Interviewer: The target is the bacterial mRNA interferase toxin YafQ, with this sequence: MRTIEYSTRFKKDYKRESKGQYRKTLDADLEAVLSLLLSDTPLPTKYKDHILIGNWGNYRECHIKPDLLLIYQLPDENTLSLARLGSHSELFS

The starting binder is: LSKFYKRVTVIFIRFFFKFMREGENDNEEVNNRANRRAANIFLKIAYKENKEYEKKGIKEVSEEEVKELSELYAKILSEVYAEELEEEKKKNQ

Co-folded model of the target and the binder:
Amino acid sequence: MRTIEYSTRFKKDYKRESKGQYRKTLDADLEAVLSLLLSDTPLPTKYKDHILIGNWGNYRECHIKPDLLLIYQLPDENTLSLARLGSHSELFS
Amino acid sequence: LSKFYKRVTVIFIRFFFKFMREGENDNEEVNNRANRRAANIFLKIAYKENKEYEKKGIKEVSEEEVKELSELYAKILSEVYAEELEEEKKKNQ
């Protein structure tokens, strides 16, 4: 099982989203995806999990909801690092 | 995923993100370190417990066990937070 880290920016993102349109389902959605990531279980195809390129090299993105993205990193075999959480426009404006 | 692991993840998510939202305002670094350390200690314990459940073929988690795990997380977080505050005070003396 991996250890978990998060950035200061992820903390701000989470606080914003926890008060936003997805507030009632956000924690359940994060539970579902984080339990898989922490156990190294491949994400189901519905999450559209993929590697990012360019400035986000070595980061991954998955879709918690169609327009709610989790950006994360697996920097080694023992770590899950949460980087960003938000809509496409929020994260890639 | 086993039922034990899913219940553990719910407990972890509730404490981890709740503390991220409502953590102490005195020192953001202390809050983040305490949250990260507590989560990782709990997840290590949960991993060992899950291996025992798998070894014994146990697939159900009682409400008493959920309560015990929740109390364990709360205790870990309280102890880790106190340690981080004490270390921060030493730096300021």

Designer: Every structure and every effect on binding described here is a computed prediction, not a measurement.

Interviewer: The first design changes binder Tyr5 to Phe and Arg21 to Val. What happens?

Designer: Both sit on helix 1. Tyr5 rests against target Met1 and Ser39, while Arg21 hydrogen bonds to target Tyr14 and forms a salt bridge with Asp27. The design ranks about level with the start, which remains the working design. Phe5 touches target Ser35 instead, Val21 still meets target Tyr14, and binder Glu24 gains a salt bridge to target Lys15, which may offset the lost polar contacts.

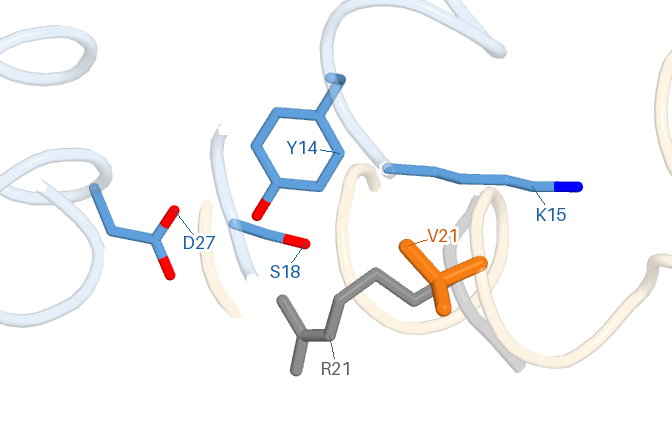
Binder Arg21 to Val near target Tyr14, Lys15 and Asp27, with the old side chain gray, the new one orange and target residues blue. Each close-up shows one of several predicted models, with close polar atoms joined by dashes; the text goes by what most predictions agree on, which may be fewer bonds.

Interviewer: What about binder Phe16 to Leu?

Designer: Phe16, on helix 1, lies against target Ile4 and Tyr6. The mutation is expected to enhance affinity greatly, and this becomes the working design. Leucine keeps both partners, but the binder shifts. Its Val8 and Phe12 now reach target Met1, and its Thr9 reaches target Leu38. Meanwhile Phe12 leaves target Ile4 and Leu38, and binder Phe17 leaves target Phe10. A smaller hydrophobic side chain probably lets the helix settle in a way the ring obstructs.

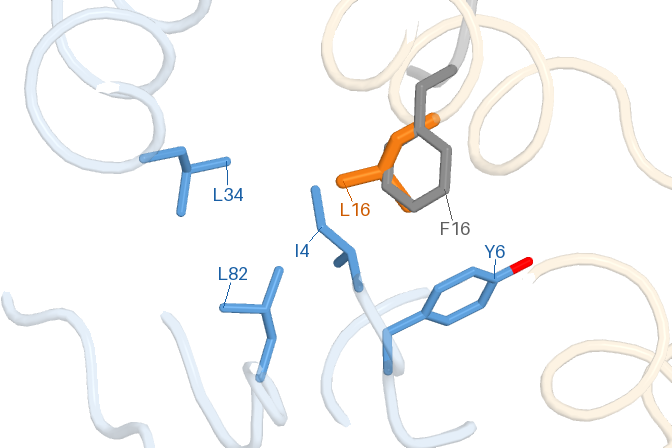
Binder Phe16 to Leu among target Ile4, Tyr6, Leu34 and Leu82.

Interviewer: How does the binder fare with Thr9 to Ile and Gly23 to Val?

Designer: Thr9, on helix 1, touches target Ser35 and Leu38, and Gly23, in the following loop, makes a backbone hydrogen bond to target Lys11. The modelled interface improves, so both mutations are carried forward. Ile9 keeps threonine's partners and adds target Met1 and Ser39. Val23 preserves the backbone bond, and binder Asp26 gains contact with target Thr8. The larger, nonpolar isoleucine plausibly covers its patch better, although neither mutation can be credited alone.

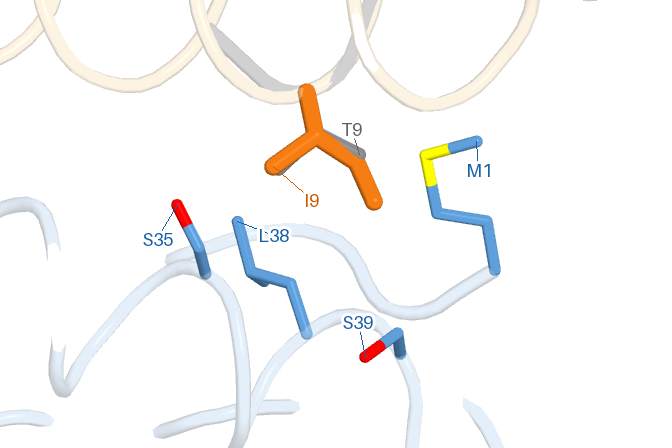
Binder Thr9 to Ile beside target Met1, Ser35, Leu38 and Ser39.

Interviewer: What does binder Arg14 to Met do?

Designer: In the working design, this helix 1 arginine forms a salt bridge with target Glu31. Replacing it is expected to reduce affinity, so arginine stays. Methionine finds no lasting partner, though binder Ala39 picks up target Thr3. Methionine is long but uncharged, which suggests that positive charge near the target's glutamate is what matters here.

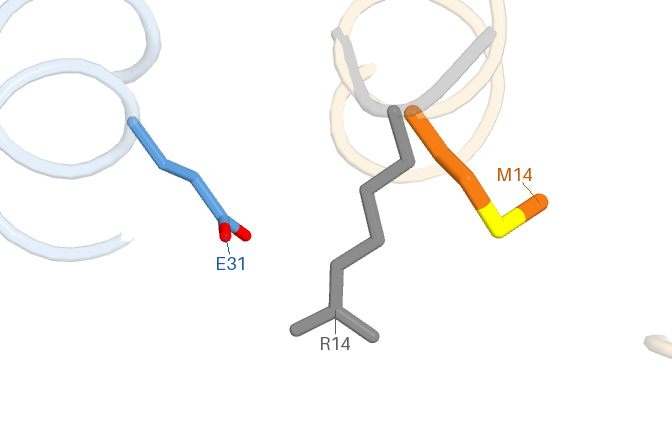
Binder Arg14 to Met, shown with target Glu31.

Interviewer: And binder Phe17 to Met?

Designer: Phe17 extends from helix 1 across target Tyr14, Asp27, Leu30, Glu31 and Leu34. Predicted affinity is essentially unchanged, and the working design keeps phenylalanine. Methionine reaches all of those residues except Leu34. A flexible hydrophobic chain seems able to cover enough of this surface that an aromatic ring is not required.

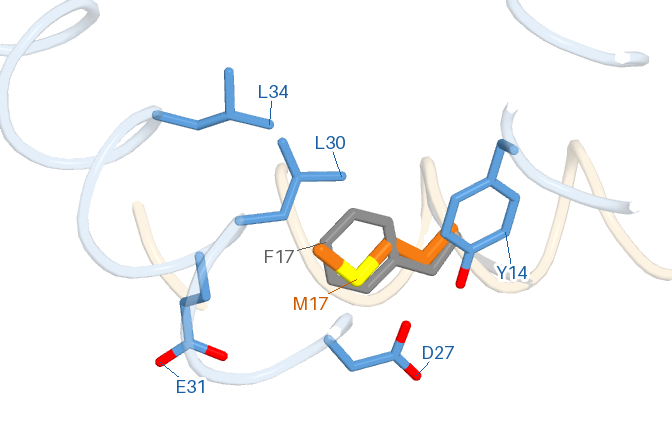
Binder Phe17 to Met among target Tyr14, Asp27, Leu30, Glu31 and Leu34.

Interviewer: On the binder's helix 2, what comes of Glu28 to Gln?

Designer: Glu28 sits against target Ser7. The design ranks about the same and is set aside. Glutamine touches target Tyr6, Ser7 and Thr8 and hydrogen bonds to the Tyr6 backbone, but binder Asp26 loses both its packing and its backbone hydrogen bond with target Thr8. The gain and the neighbouring loss may simply cancel.

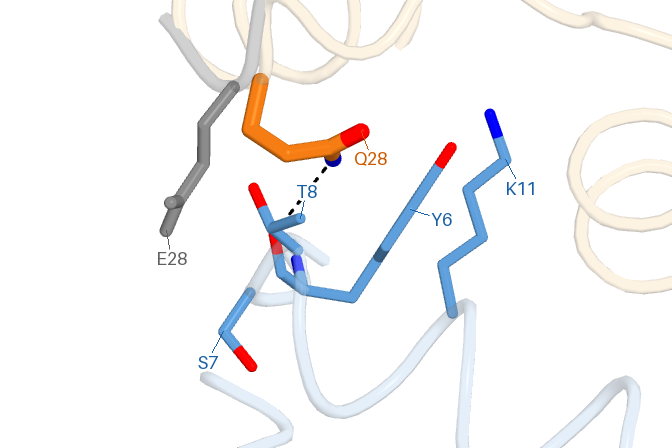
Binder Glu28 to Gln near target Tyr6, Ser7, Thr8 and Lys11.

Interviewer: Suppose the binder takes Arg14 to Lys together with Arg21 to Lys?

Designer: Arg14 pairs with target Glu31, and Arg21 pairs with target Asp27 while hydrogen bonding to target Tyr14. The modelled interface holds steady, and the arginines remain. The lysines preserve both salt bridges, and Lys21 still leans on Tyr14, though without the hydrogen bond. Either basic side chain appears to suit these acidic partners.

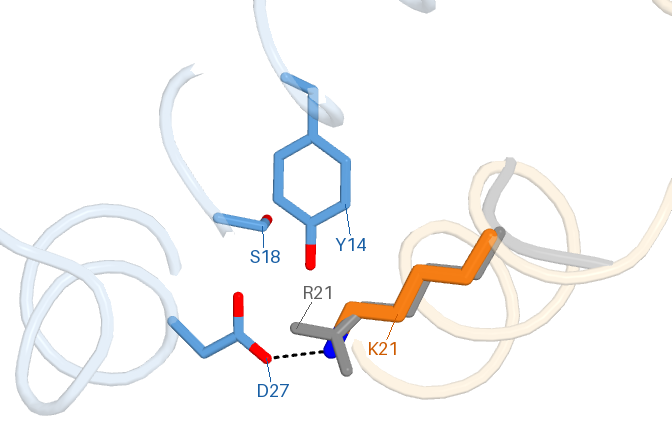
Binder Arg21 to Lys beside target Tyr14, Ser18 and Asp27.

Interviewer: What is the effect of binder Ile13 to Asp?

Designer: Ile13, in the middle of helix 1, nestles against target Glu31, Leu34, Ser35 and Leu38. This design ranks worse and is dropped. Aspartate hydrogen bonds to Ser35 and still touches Glu31, and binder Ala39 meets target Thr3, but contact with both leucines disappears. The likely cost is losing hydrophobic packing while placing a negative charge beside the target's glutamate.

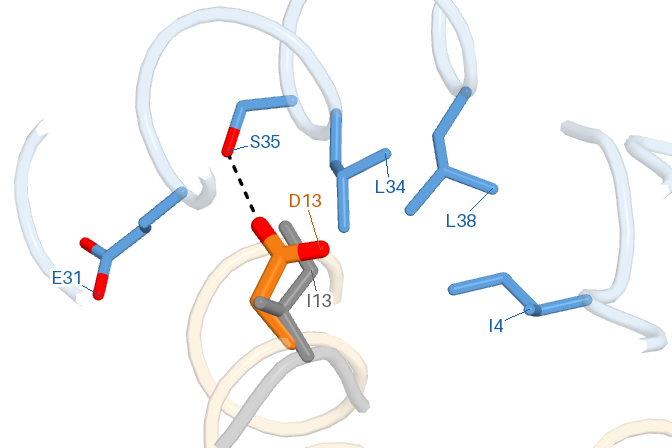
Binder Ile13 to Asp among target Ile4, Glu31, Leu34, Ser35 and Leu38.

Interviewer: How about binder Leu16 to Ala?

Designer: Leu16 contacts target Ile4 and Tyr6. Expected affinity hardly moves, so leucine is retained. Alanine touches only Ile4, and binder Ala39 again gains target Thr3. With alanine matching leucine, and leucine far ahead of phenylalanine, avoiding excess bulk seems more important at this position than filling all the available space.

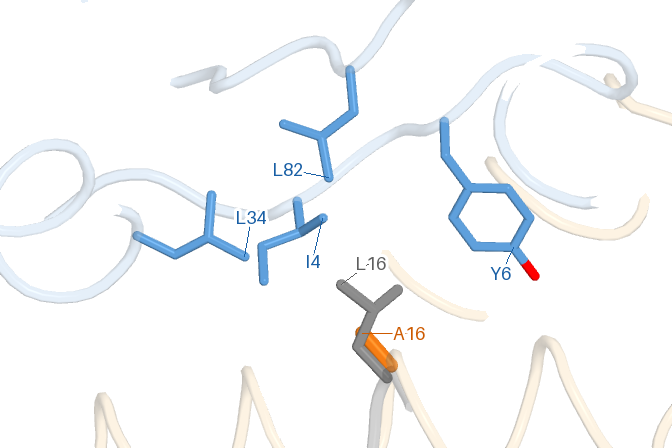
Binder Leu16 to Ala with target Ile4, Tyr6, Leu34 and Leu82.

Interviewer: What happens with binder Phe17 to Val and Met20 to Tyr?

Designer: Phe17 covers the target patch around Tyr14, Leu30 and Leu34. Met20, a helical turn along, fits among target Tyr6, Phe10, Lys11 and Tyr14. The modelled interface deteriorates sharply, and neither mutation is kept. The binder can no longer be placed reliably, so there are no new contacts to interpret. Valine may be too short, or tyrosine too bulky among the target's rings, but their effects cannot be separated.

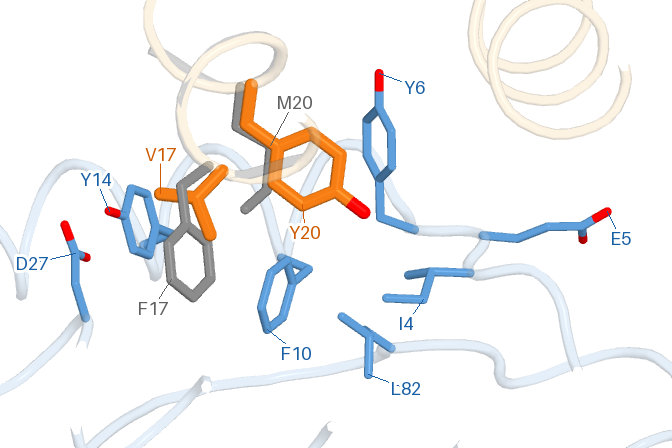
Binder Met20 to Tyr and Phe17 to Val, with target residues including Tyr6, Phe10, Tyr14 and Asp27.

Interviewer: And binder Ile13 to Lys with Met20 to Arg?

Designer: Ile13 lies along the target helix bearing Leu34 and Leu38, and Met20 sits between the target's aromatic rings and Lys11. The pair is expected to reduce affinity greatly, so the working design stands. No trustworthy bound arrangement emerges. Putting charges into two largely hydrophobic sites is a plausible cause, since charged groups are costly to remove from water, but each mutation's share is unknown.

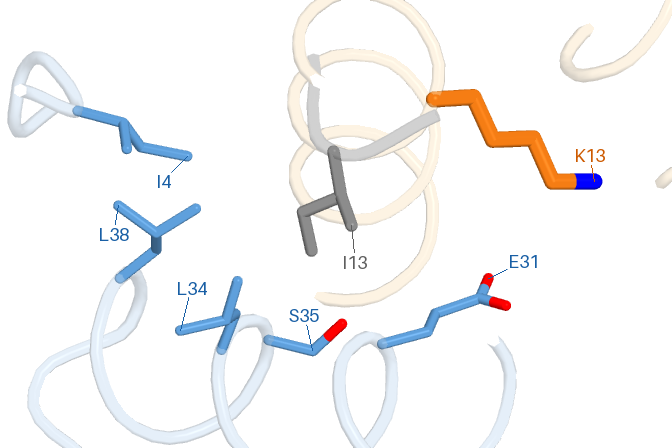
Binder Ile13 to Lys, shown with target Ile4, Glu31, Leu34, Ser35 and Leu38.

Interviewer: What do Tyr5 to Met and Phe12 to Leu do to the binder?

Designer: In the working design, both of these helix 1 rings touch target Met1. The design ranks better and becomes the working design. Met5 only grazes Met1, and Leu12 has no consistent target contact. Binder Tyr47 gains a hydrogen bond to the Met1 backbone, while binder Asp26 loses its backbone bond to target Thr8. Less bulk may let the target's N-terminus settle against Tyr47, though the contacts explain this only partly and single out neither mutation.

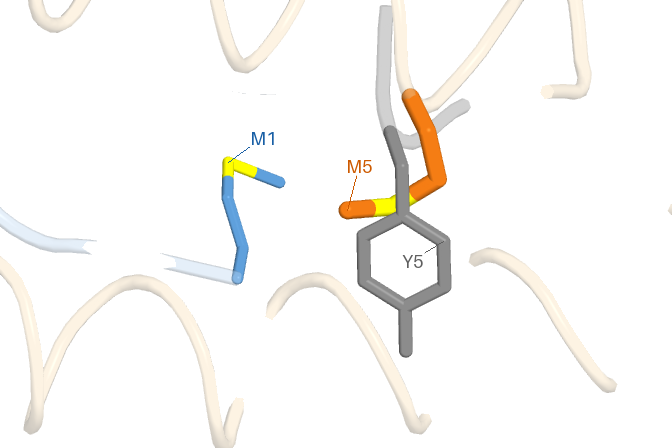
Binder Tyr5 to Met next to target Met1.

Interviewer: How does binder Val10 to Ile with Asn40 to Ser compare?

Designer: Val10, on helix 1, touches target Glu31, and Asn40, on helix 2, just brushes target Thr3. There is no real change in ranking, and neither mutation is adopted. Isoleucine and serine reproduce those same contacts, which suggests that these positions have room for modest changes in size.

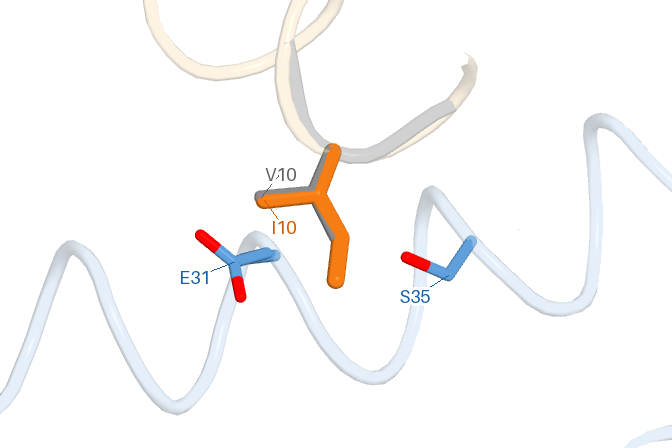
Binder Val10 to Ile near target Glu31 and Ser35.

Interviewer: What about binder Asn32 to Phe and Arg36 to Tyr?

Designer: Both are on helix 2. Asn32 touches target Glu5 and hydrogen bonds to the backbone of target Tyr6, while Arg36 skims target Thr3 and Glu5. The modelled interface deteriorates, so the pair is discarded. Phe32 lies against Tyr6 without the hydrogen bond, and Tyr36 rests on Thr3. The new packing probably fails to replace that bond, the positive charge near Glu5, or both.

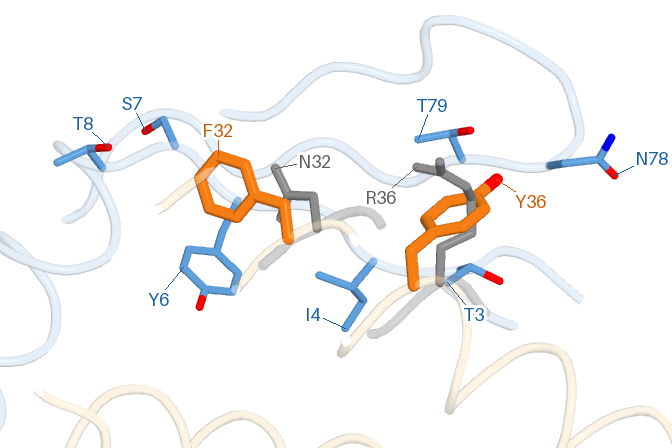
Binder Asn32 to Phe and Arg36 to Tyr, with target residues including Thr3, Ile4, Tyr6 and Ser7.

Interviewer: And if binder Val10 to Ile comes with Asn92 to Lys?

Designer: Val10 meets target Glu31, whereas Asn92, on helix 3, has no stable contact with the target. Predicted affinity stays about where it is, as does the working design. Ile10 still touches Glu31 and Lys92 finds no partner, so the interface apparently gains nothing from either.

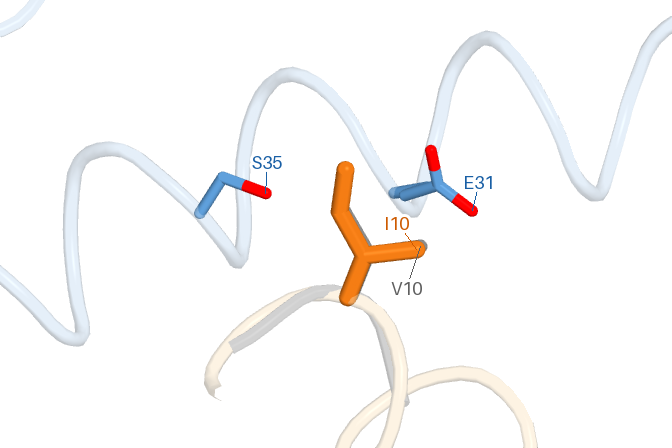
Binder Val10 to Ile alongside target Glu31 and Ser35.

Interviewer: What does binder Arg36 to Val do on its own?

Designer: Arg36 makes only glancing contact with target Thr3 and Glu5. The mutation is expected to reduce affinity and is not kept. Valine packs against target Glu5 and Tyr6, binder Leu1 reaches target Ser39, and binder Asn32 gains a hydrogen bond to Tyr6. Binder Phe17 trades target Asp27 and Glu31 for Phe10, and binder Val23 loses its bond to target Lys11. These mixed changes give no clear explanation, but both designs lacking Arg36 rank worse, so its charge may help at a distance.

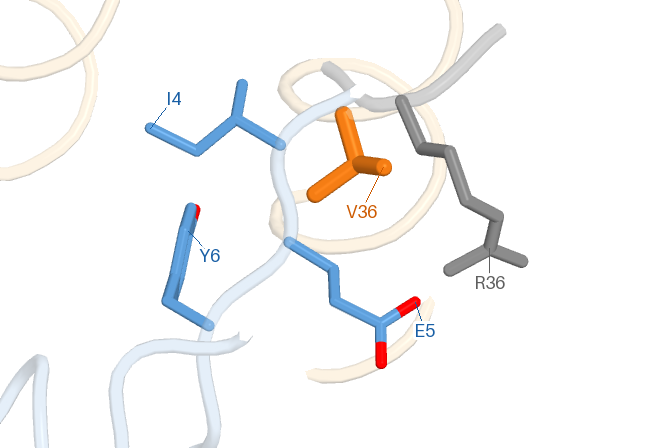
Binder Arg36 to Val near target Ile4, Glu5 and Tyr6, with the old binder overlaid on the new pose.

Interviewer: How do binder Arg14 to Lys and Phe17 to Leu fare together?

Designer: Arg14 forms its salt bridge with target Glu31, and Phe17 spans target Tyr14, Asp27, Leu30, Glu31 and Leu34. The design ranks on a par with the working design, which is retained. Lys14 scarcely reaches Glu31, and Leu17 keeps only Tyr14 and Asp27. The thinner contacts do not account for the even result, though a nearby positive charge and a sizeable hydrophobic group may be enough.

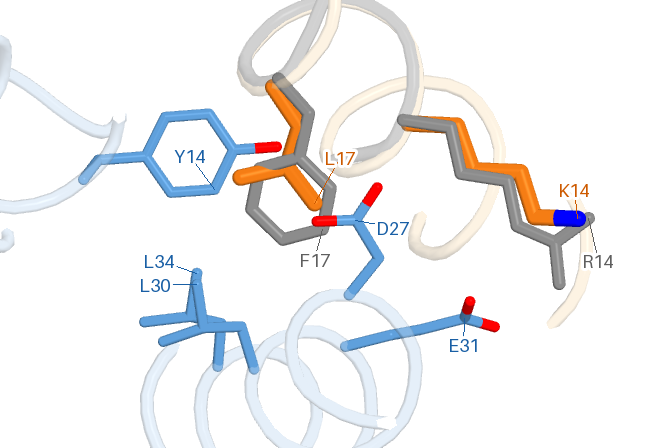
Binder Phe17 to Leu and Arg14 to Lys among target Tyr14, Asp27, Leu30, Glu31 and Leu34.

Interviewer: Which design is best overall?

Designer: The one carrying Tyr5 to Met, Thr9 to Ile, Phe12 to Leu, Phe16 to Leu and Gly23 to Val. It ranks far better than the start, and its interface is predicted with confidence. Its sequence is: LSKFMKRVIVILIRFLFKFMREVENDNEEVNNRANRRAANIFLKIAYKENKEYEKKGIKEVSEEEVKELSELYAKILSEVYAEELEEEKKKNQ

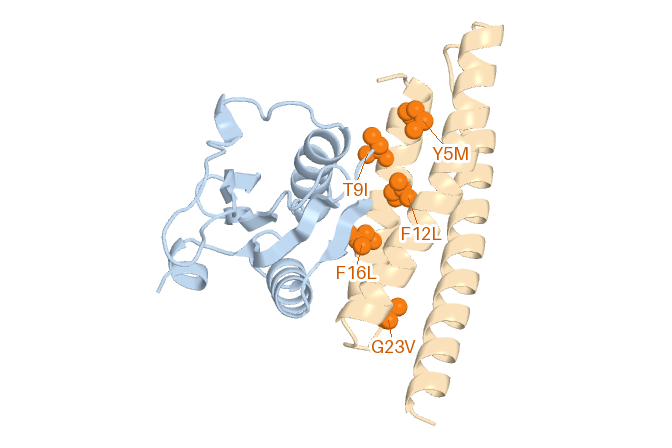
The whole final complex, with the target pale blue, the binder pale orange and side chains that differ from the start as orange spheres.

Interviewer: So what does this target want from a binder?

Designer: The predictions favor a hydrophobic face on binder helix 1. Ile9 and Ile13 cover the area around target Ser35 and Leu38, Phe17 lies over target Tyr14, Leu30 and Leu34, and Met20 sits among the target's aromatic rings. Binder position 17 also accepts methionine or leucine, and position 16 prefers leucine or alanine to phenylalanine. Smaller side chains at positions 5 and 12 are favored as a pair near target Met1, which binder Leu43 and Tyr47 hold.

Around that face, the predictions favor a positive charge at binder position 14 near target Glu31, and keeping Arg36 and probably Asn32, with its bond to the target backbone. Binder Arg21 pairs with target Asp27 but appears replaceable. The things to avoid are a bulky ring at position 16, charges within the hydrophobic face, especially at 13, and combining valine at 17 with tyrosine at 20.